# An antibody Fv against a helical patch of a LexA family protein

A helix-borne tyrosine marks this site on a LexA family protein from Lactiplantibacillus, in a patch it shares with a valine, a leucine and several glutamates. Every structure and binding outcome described here was computed rather than measured.

Target: MKAKRNHEMRDTIFRAWYEYYQASGIGPSYKELMVLTEIGSTSTIHRYINMLAEAGLIRYQPGKPRTVTMTTAGREYLEGMVIHD

Starting Fv: VH: DVQLQESGPSLVKPSQTLSLTCSVTGDSVALDDWSWIRKFPGNRLEYMGYVASSGGTYYNPSLKSRISITRDTSKNQYYLDLNSVTTEDTATYYCANNTLVYWGQGTLVTVSA VL: DIVLTQSPATLSVTPGNSVSLSCRASQSIDIQLHWYQQKSHESPRLLIKYAKFRASGIPSRFRGRGRGTRFRLSINSVETEDFGMYFCQQPLQLPTTFGGGTKLEIK

Folding the sequences together gives this model.
């Protein structure tokens, strides 16, 4: 029996990160992600960034701003989400 | 869900200290950063400063040492003190979260003799 | 401080027509610009984040663009509820600063 995880908020943050990266050429800071997602809590952003790293979708250096990079698996995952209608 | 509400006097005399309270619901003052902004007659907005979750502060240099922003995490409130006010400090004062996404309704403070 | 200059100061429009508001920064701020709407007796409302991303609940007739020092907010087919003040704001450097505003009013 498969355990099902809720990834809706994690994926919202991942998409916001990517869209900002596409627009600016660099990844957003956590404060910028709070604005993009309208999340009022810094700890929530930190938690979901860690979840993305644990899932192998990103890499980052904890405690250093703008060090998030997308893995090949992350790019493929986001491409799988783009087709919606 | 996050709501902010300013409270305090609407009239302050010159040379006194303007003191305002922001009451926060739906989030913890202890865990995030919180700002004060004011809007002068004529629609000029000025960022005043913030208090951080660490307890550290930032103050706009334009306010120099006149400003103090503090908090009481047990009451889930944070405060603005502006010393030695003049009529030029007449403005609508807003509290907001530090990302400026959530704002209070604002309170008009008039400085007049 | 980073100075934001908004123009025009006042913009008169007949509902149904489209308008464009300008914000110029004194130095490059890349995409670090927000747009706020403020109606009479209300607090500022976030409209556009980081030059182009609409905030939650903002209608698609509001569009932002720009990068560097020149930014625009467009409102296609202005509705009566859109009249009020519009401010740009840069979150890049402390102190965060605001433009002087554009008043959108009925013609």
């Amino acid at each position: 029996m498969k355990a099902k995880r809720n990834h809706e908020m994690r994926d919202t943050i991942f998409r916001a990160w990517y869209e900002y990266y596409q627009a600016s050429g660099i990844g957003p800071s956590y404060k910028e992600l709070m604005v993009l997602t309208e999340i009022g809590s810094t700890s929530t952003i930190h938690r979901y960034i860690n979840m993305l790293a644990e899932a192998g979708l990103i890499r980052y250096q904890p405690g250093k701003p703008r060090t998030v990079t997308m893995t090949t698996a992350g790019r493929e995952y986001l491409e799988g989400m783009v087709i919606h209608d | 869900d996050v709501q902010l509400q300013e409270s305090g006097p609407s009239l302050v005399k010159p040379s006194q200290t303007l003191s305002l309270t922001c009451s926060v619901t739906g989030d913890s003052v202890a865990l995030d950063d919180w700002s004060w902004i004011r809007k002068f007659p004529g629609n000029r907005l000025e960022y005043m400063g913030y208090v951080a979750s660490s307890g550290g502060t930032y103050y706009n240099p334009s306010l120099k040492s006149r400003i103090s922003i503090t908090r009481d995490t047990s009451k889930n409130q944070y405060y603005l003190d502006l010393n030695s006010v003049t009529t030029e400090d007449t403005a609508t004062y807003y509290c907001a979260n530090n990302t400026l996404v959530y704002w209070g309704q604002g309170t008009l403070v008039t400085v007049s003799a | 401080d980073i100075v934001l200059t908004q123009s025009p100061a006042t913009l008169s429009v007949t509902p149904g027509n489209s308008v464009s508001l300008s914000c110029r920064a004194s130095q490059s701020i890349d995409i670090q610009l927000h747009w706020y709407q403020q109606k009479s007796h209300e607090s500022p409302r976030l409209l556009i984040k980081y030059a182009k991303f609409r905030a939650s609940g903002i209608p698609s007739r509001f569009r932002g663009r720009g990068r560097g020092t020149r930014f625009r907010l467009s409102i296609n087919s202005v509705e009566t509820e859109d009249f009020g003040m519009y401010f740009c704001q840069q979150p890049l450097q402390l102190p965060t600063t605001f433009g002087g505003g554009t008043k959108l009013e009925i013609k």

Numbering runs sequentially along each chain; binder residues are marked heavy or light. At the start, the light chain covered target Tyr20, Val35 and Leu36, while heavy CDR3 lay against Met34 and Val35. Each candidate was made from, and compared with, the baseline, the best design up to then.

## The loops around target Tyr20 and Val35

The first candidate, light Ile31→Glu, replaced a side chain resting on target Tyr20 and Ser24. The predicted hold on the target was far looser, with no reliable placement of the Fv. A carboxylate was probably a poor substitute for hydrocarbon beside the tyrosine ring.

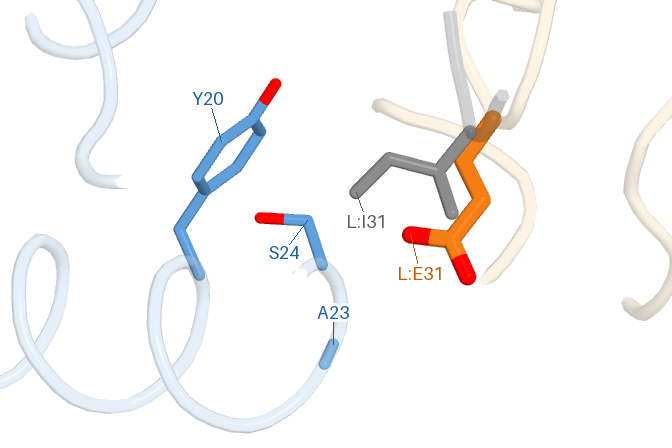
Light Ile31→Glu, with the old side chain gray, the new one orange, and target Tyr20, Ala23 and Ser24 blue. Here and below, any dashes link polar atoms that lie close in one sampled model; only those that persist from model to model count as bonds in the text.

Heavy Asn98→Gln/Thr99→Glu with light Ile31→Leu/Tyr50→Trp altered both chains. Heavy Thr99 had touched target Met34 and Val35, and light Tyr50 had spanned Tyr20, Glu32, Val35 and Leu36. Computed binding fell steeply, leaving no trustworthy complex from which to apportion blame.

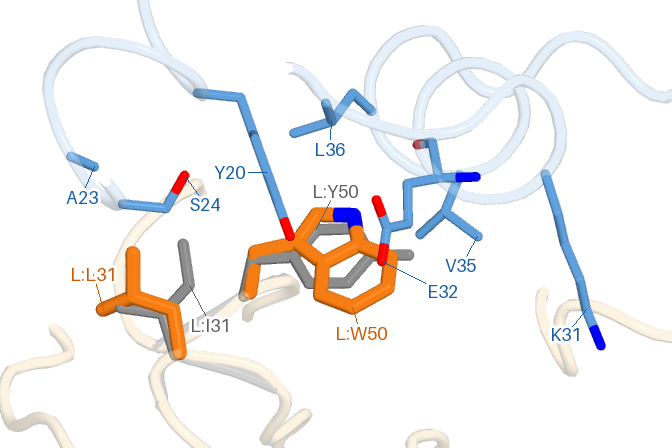
Light Tyr50→Trp/Ile31→Leu, overlaid on the earlier pose, near target Tyr20, Ser24 and Val35.

Heavy Asp32→Thr/Thr99→Ser came with light Ile31→Ala/Phe53→Val. Heavy Asp32 had hydrogen-bonded to the backbone of target Thr42, and light Phe53 had covered Glu19, Ala23 and Leu36. Carrying these, the binder was severely impaired in predicted binding and found no settled position. The smaller side chains may have left too little packing surface.

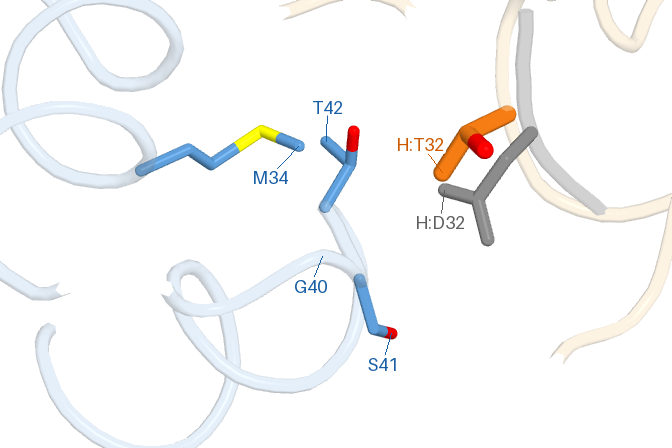
Heavy Asp32→Thr, overlaid on the earlier pose, near target Ser41 and Thr42.

Light Ile31→Val/Lys49→Arg/Tyr50→Ile/Ser56→Thr included the framework lysine that paired with target Glu38 and bonded to the backbone of Val35 and Leu36. This candidate was expected to bind far less tightly and could not be placed with confidence. Even mostly conservative exchanges may disturb a close fit, though losing the ring could have sufficed.

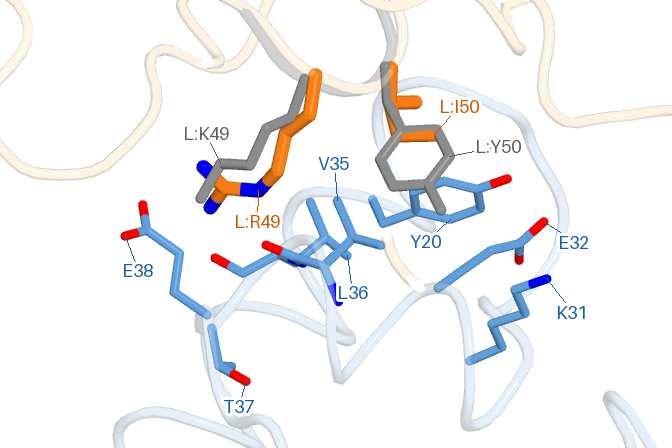
Light Lys49→Arg/Tyr50→Ile, overlaid on the earlier pose, near target Val35, Leu36 and Glu38.

Light Tyr50→Arg changed only the ring lying across target Tyr20, Glu32, Val35 and Leu36. What it did to modelled binding was reduce it sharply, and no convincing complex emerged. Despite the nearby glutamate, this largely nonpolar spot seemed to prefer a ring to a flexible cation.

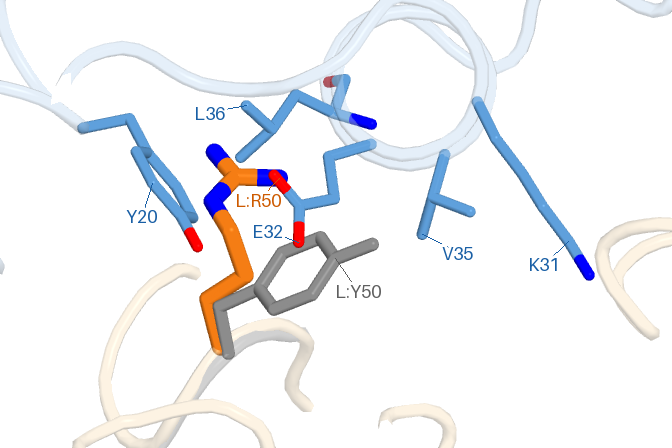
Light Tyr50→Arg, overlaid on the earlier pose, among target Tyr20, Glu32, Val35 and Leu36.

## Target Ser24 and the adjoining helix face

Light Asp30→Asn neutralized a residue that only grazed target Ser24. The predicted hold was tighter, and this became the baseline. The asparagine packed against Ser24 and hydrogen-bonded to its backbone, plausibly because an amide can donate to a carbonyl where a carboxylate cannot. Light Ile31 also reached target Ala23 and light Phe53 reached Tyr20, while the heavy chain gave up some contacts, including its bond to Thr42.

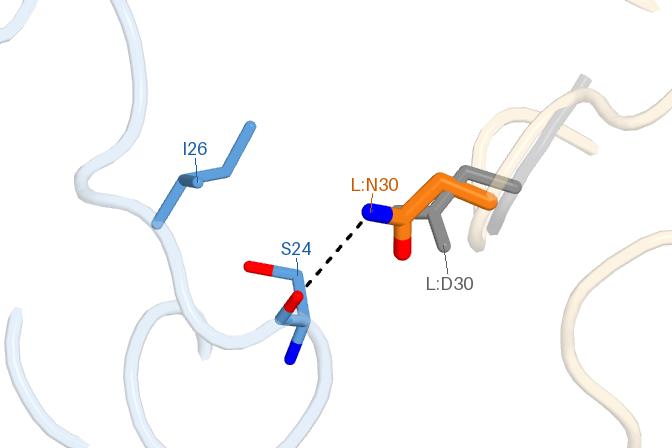
Light Asp30→Asn beside target Ser24 and Ile26.

Heavy Thr99→Lys with light Ile31→Arg/Tyr50→Asp/Phe53→Arg replaced residues that together covered target Tyr20, Ala23, Val35 and Leu36. Computed binding went far down, with no dependable arrangement of the chains. Burying so much charge against nonpolar surface was probably costly.

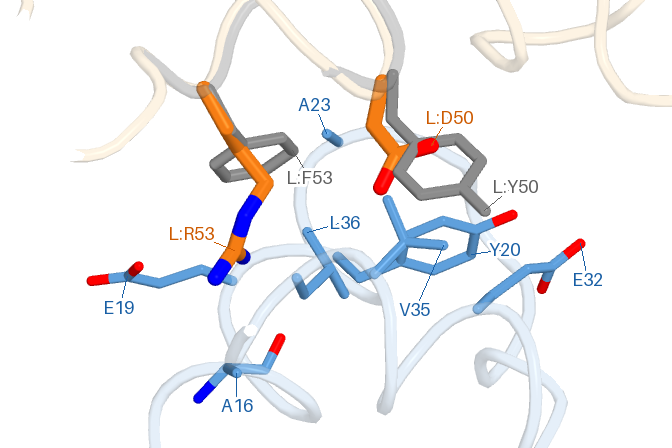
Light Tyr50→Asp/Phe53→Arg, overlaid on the earlier pose, near target Glu19, Tyr20 and Leu36.

## Heavy CDR3 and target Met34

The next candidate combined heavy Asp32→Asn/Tyr58→Phe/Thr99→Phe with light Ala55→Ser. Of the old residues, only heavy Thr99 had made a substantial contact, with target Val35. The binder was improved in predicted binding, and all four mutations were carried forward. Heavy Phe99 spread across target Lys31, Met34 and Val35, while the others made little or no contact. The broader packing was a tempting explanation, but the ring was not introduced alone.

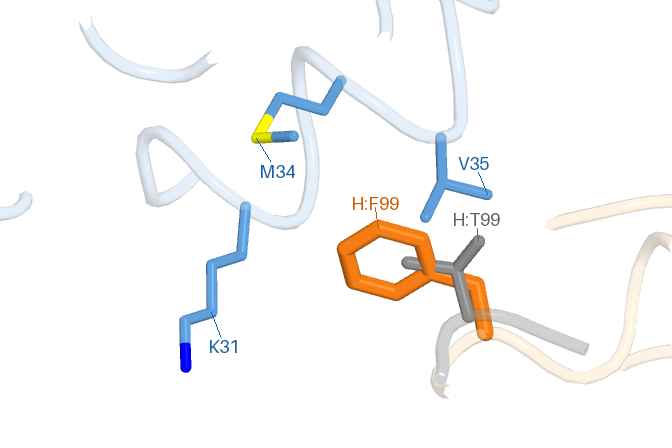
Heavy Thr99→Phe beside target Lys31, Met34 and Val35.

Heavy Phe99→Tyr with light Lys49→Tyr/Tyr50→Leu/Phe53→Tyr changed that ring, the partner of target Glu38, and both rings over Tyr20 and Leu36. It was expected to bind much more weakly than the baseline. No credible complex formed; losing the salt bridge or the ring at light 50 may have contributed.

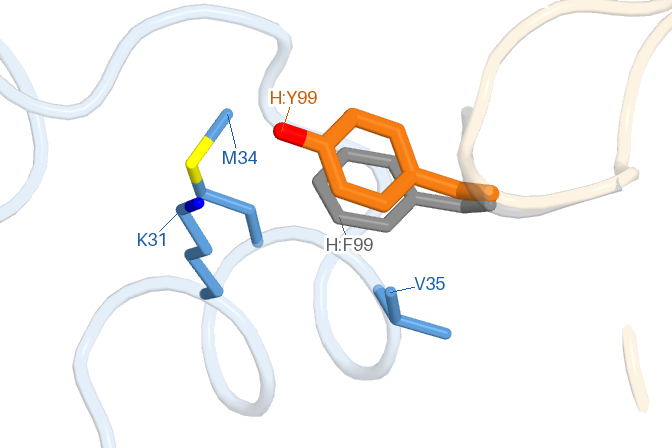
Heavy Phe99→Tyr, overlaid on the earlier pose, near target Lys31, Met34 and Val35.

Heavy Phe99→Ser, by itself, removed the ring from target Lys31, Met34 and Val35. It did essentially nothing to modelled binding, and the baseline kept phenylalanine. Serine merely brushed Val35, so the ring's packing appeared dispensable, which cautions against crediting it with the earlier gain.

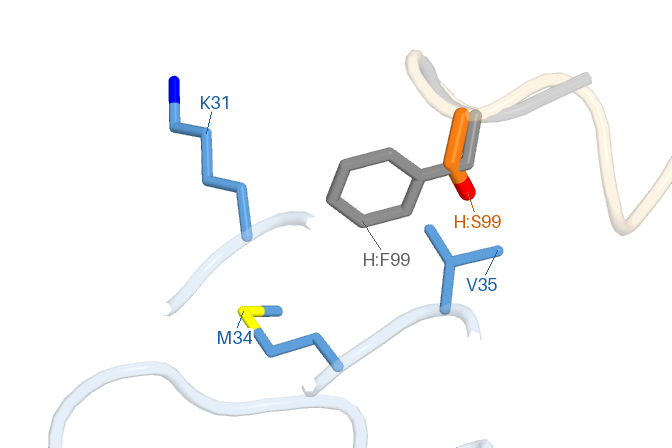
Heavy Phe99→Ser beside target Lys31, Met34 and Val35.

## Light CDR2 and its surroundings

Heavy Gly56→Tyr/Asn98→Gln came with light Tyr50→Phe/Leu94→Glu. Only light Tyr50 had been in steady contact, with target Tyr20, Glu32, Val35 and Leu36. The predicted hold tightened, making this the baseline. Light Phe50 kept the same neighbors, heavy Gln98 just reached target Lys31, and the other two made no lasting contact. The hydroxyl seemed unnecessary, but the contacts did not explain the gain.

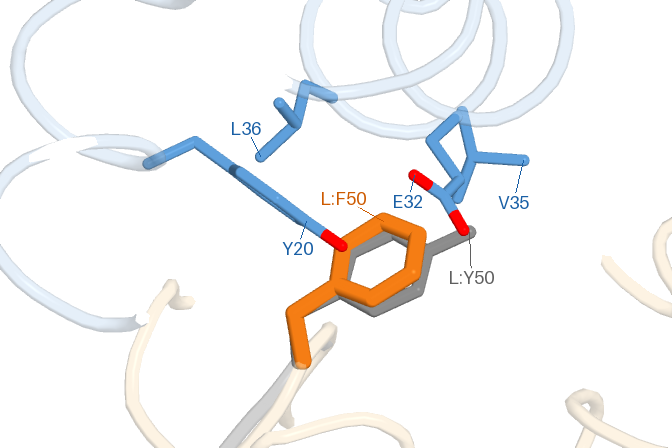
Light Tyr50→Phe among target Tyr20, Glu32, Val35 and Leu36.

Heavy Phe99→Pro was joined by light Phe50→Tyr/Phe53→Leu/Ser56→His. Light Phe53 had lain against target Glu19, Tyr20, Ala23 and Leu36. Computed binding dropped a long way. Light Leu53 only skimmed Glu19 and Leu36, and light Asn30 and Arg67 lost their bonds to target Ser24, although the heavy chain gained contacts from Gly40 to Thr42. The Fv may have tipped away from Ser24 without the ring's support.

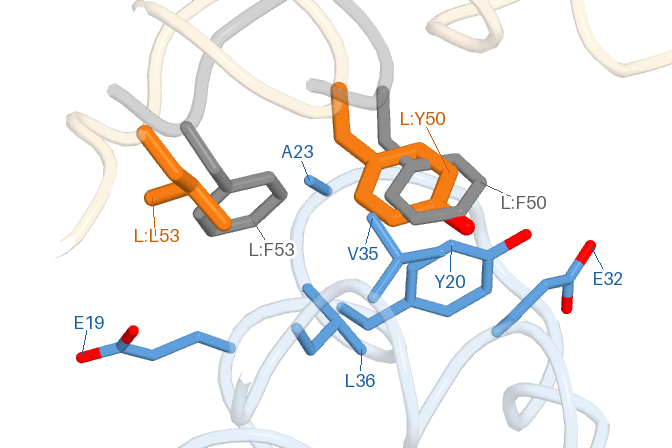
Light Phe50→Tyr/Phe53→Leu near target Glu19, Tyr20, Ala23 and Leu36.

Heavy Phe99→Arg with light Gln32→Leu/Lys49→Arg/Phe53→Glu included the glutamine that hydrogen-bonded to target Tyr20 and Glu32. With these, the binder was greatly impaired in predicted binding and had no well-defined position. Leucine cannot make those bonds, and the new glutamate may have been repelled by target Glu19.

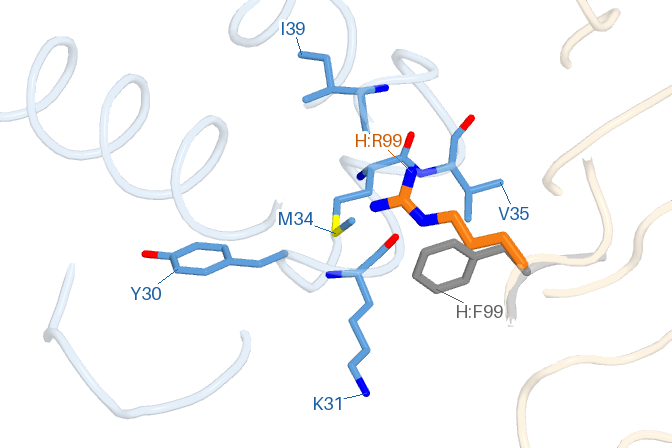
Heavy Phe99→Arg, overlaid on the earlier pose, near target Lys31, Met34 and Val35.

Heavy Asn32→Asp/Phe99→Thr with light Ser55→Ala/Gln93→Lys restored three starting residues and added a lysine. Only heavy Phe99 had been well engaged, on target Lys31, Met34 and Val35. This candidate was expected to bind less tightly. Heavy Thr99 kept only Val35, and new contacts elsewhere, including a salt bridge from heavy Asp33 to target Lys31, did not compensate. Since serine had been tolerated at heavy 99, the missing ring was an incomplete explanation.

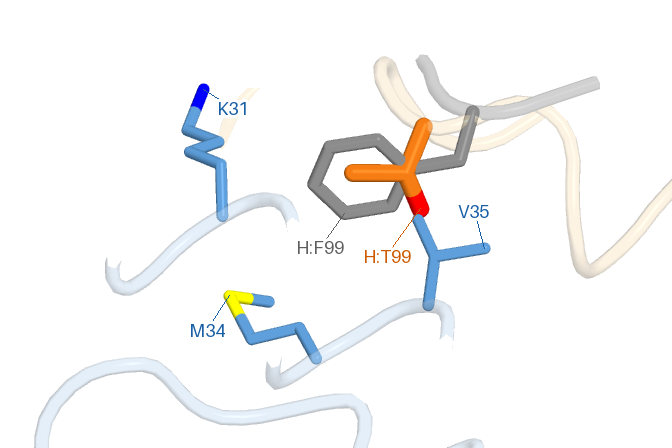
Heavy Phe99→Thr beside target Lys31, Met34 and Val35.

Light Lys52→Gly removed a side chain in glancing contact with target Ala23. It left modelled binding about the same and was not kept. Glycine made no steady contact, while light Arg67 gained a bond to the Ala23 backbone. The lysine probably contributed little.

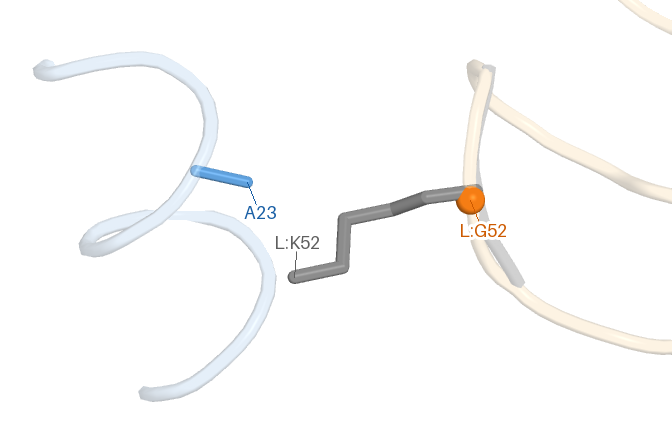
Light Lys52→Gly beside target Ala23.

Heavy Phe99→Leu with light Asn30→Ala/Lys49→Ser/Phe53→Gly replaced the polar partners of target Ser24 and Glu38, along with rings over Met34 and Tyr20. The predicted hold was far looser, and the Fv could not be reliably positioned. Several anchors had probably gone at once.

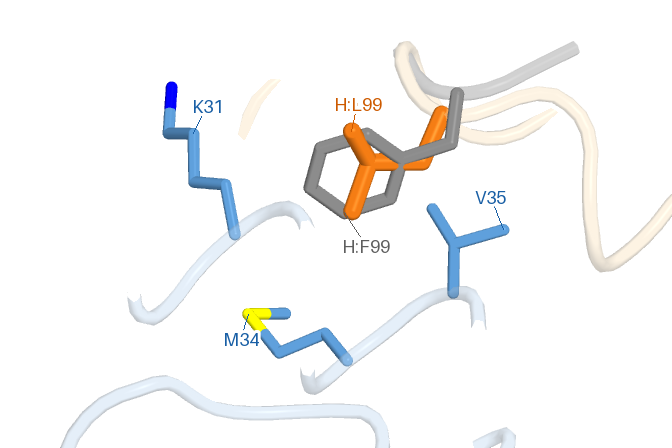
Heavy Phe99→Leu near target Lys31, Met34 and Val35.

## The whole interface

The best design was the candidate that introduced light Phe50. It carried heavy Asp32→Asn/Gly56→Tyr/Tyr58→Phe/Asn98→Gln/Thr99→Phe and light Asp30→Asn/Tyr50→Phe/Ala55→Ser/Leu94→Glu. Its predicted binding was far better than at the start, with moderate confidence in the interface.

Final Fv: VH: DVQLQESGPSLVKPSQTLSLTCSVTGDSVALNDWSWIRKFPGNRLEYMGYVASSGYTFYNPSLKSRISITRDTSKNQYYLDLNSVTTEDTATYYCANQFLVYWGQGTLVTVSA VL: DIVLTQSPATLSVTPGNSVSLSCRASQSINIQLHWYQQKSHESPRLLIKFAKFRSSGIPSRFRGRGRGTRFRLSINSVETEDFGMYFCQQPLQEPTTFGGGTKLEIK

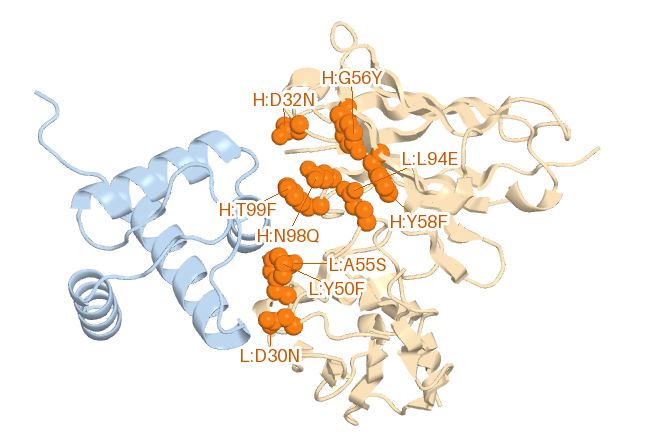
The final complex, with the target pale blue, the binder pale orange and the mutated side chains as orange spheres.

The predictions favor a nonpolar light-chain center over target Tyr20, Ala23, Val35 and Leu36: isoleucine at light 31 and aromatic rings at light 50 and 53. Around it they favor polar partners, with light Asn30 and Arg67 at the backbone of target Ser24, light Gln32 at Tyr20 and Glu32, and light Lys49 and Ser56 at Glu38. The neutral amide at light 30 was the only gain traced to a single mutation; support for the other polar partners and light Phe53 comes from contacts or combined mutations.

Heavy 99 accepted phenylalanine or serine, and light 52 did without its side chain. The models argue against charge at light 31 or 50 and, less directly, against shrinking light Phe53 or replacing light Lys49.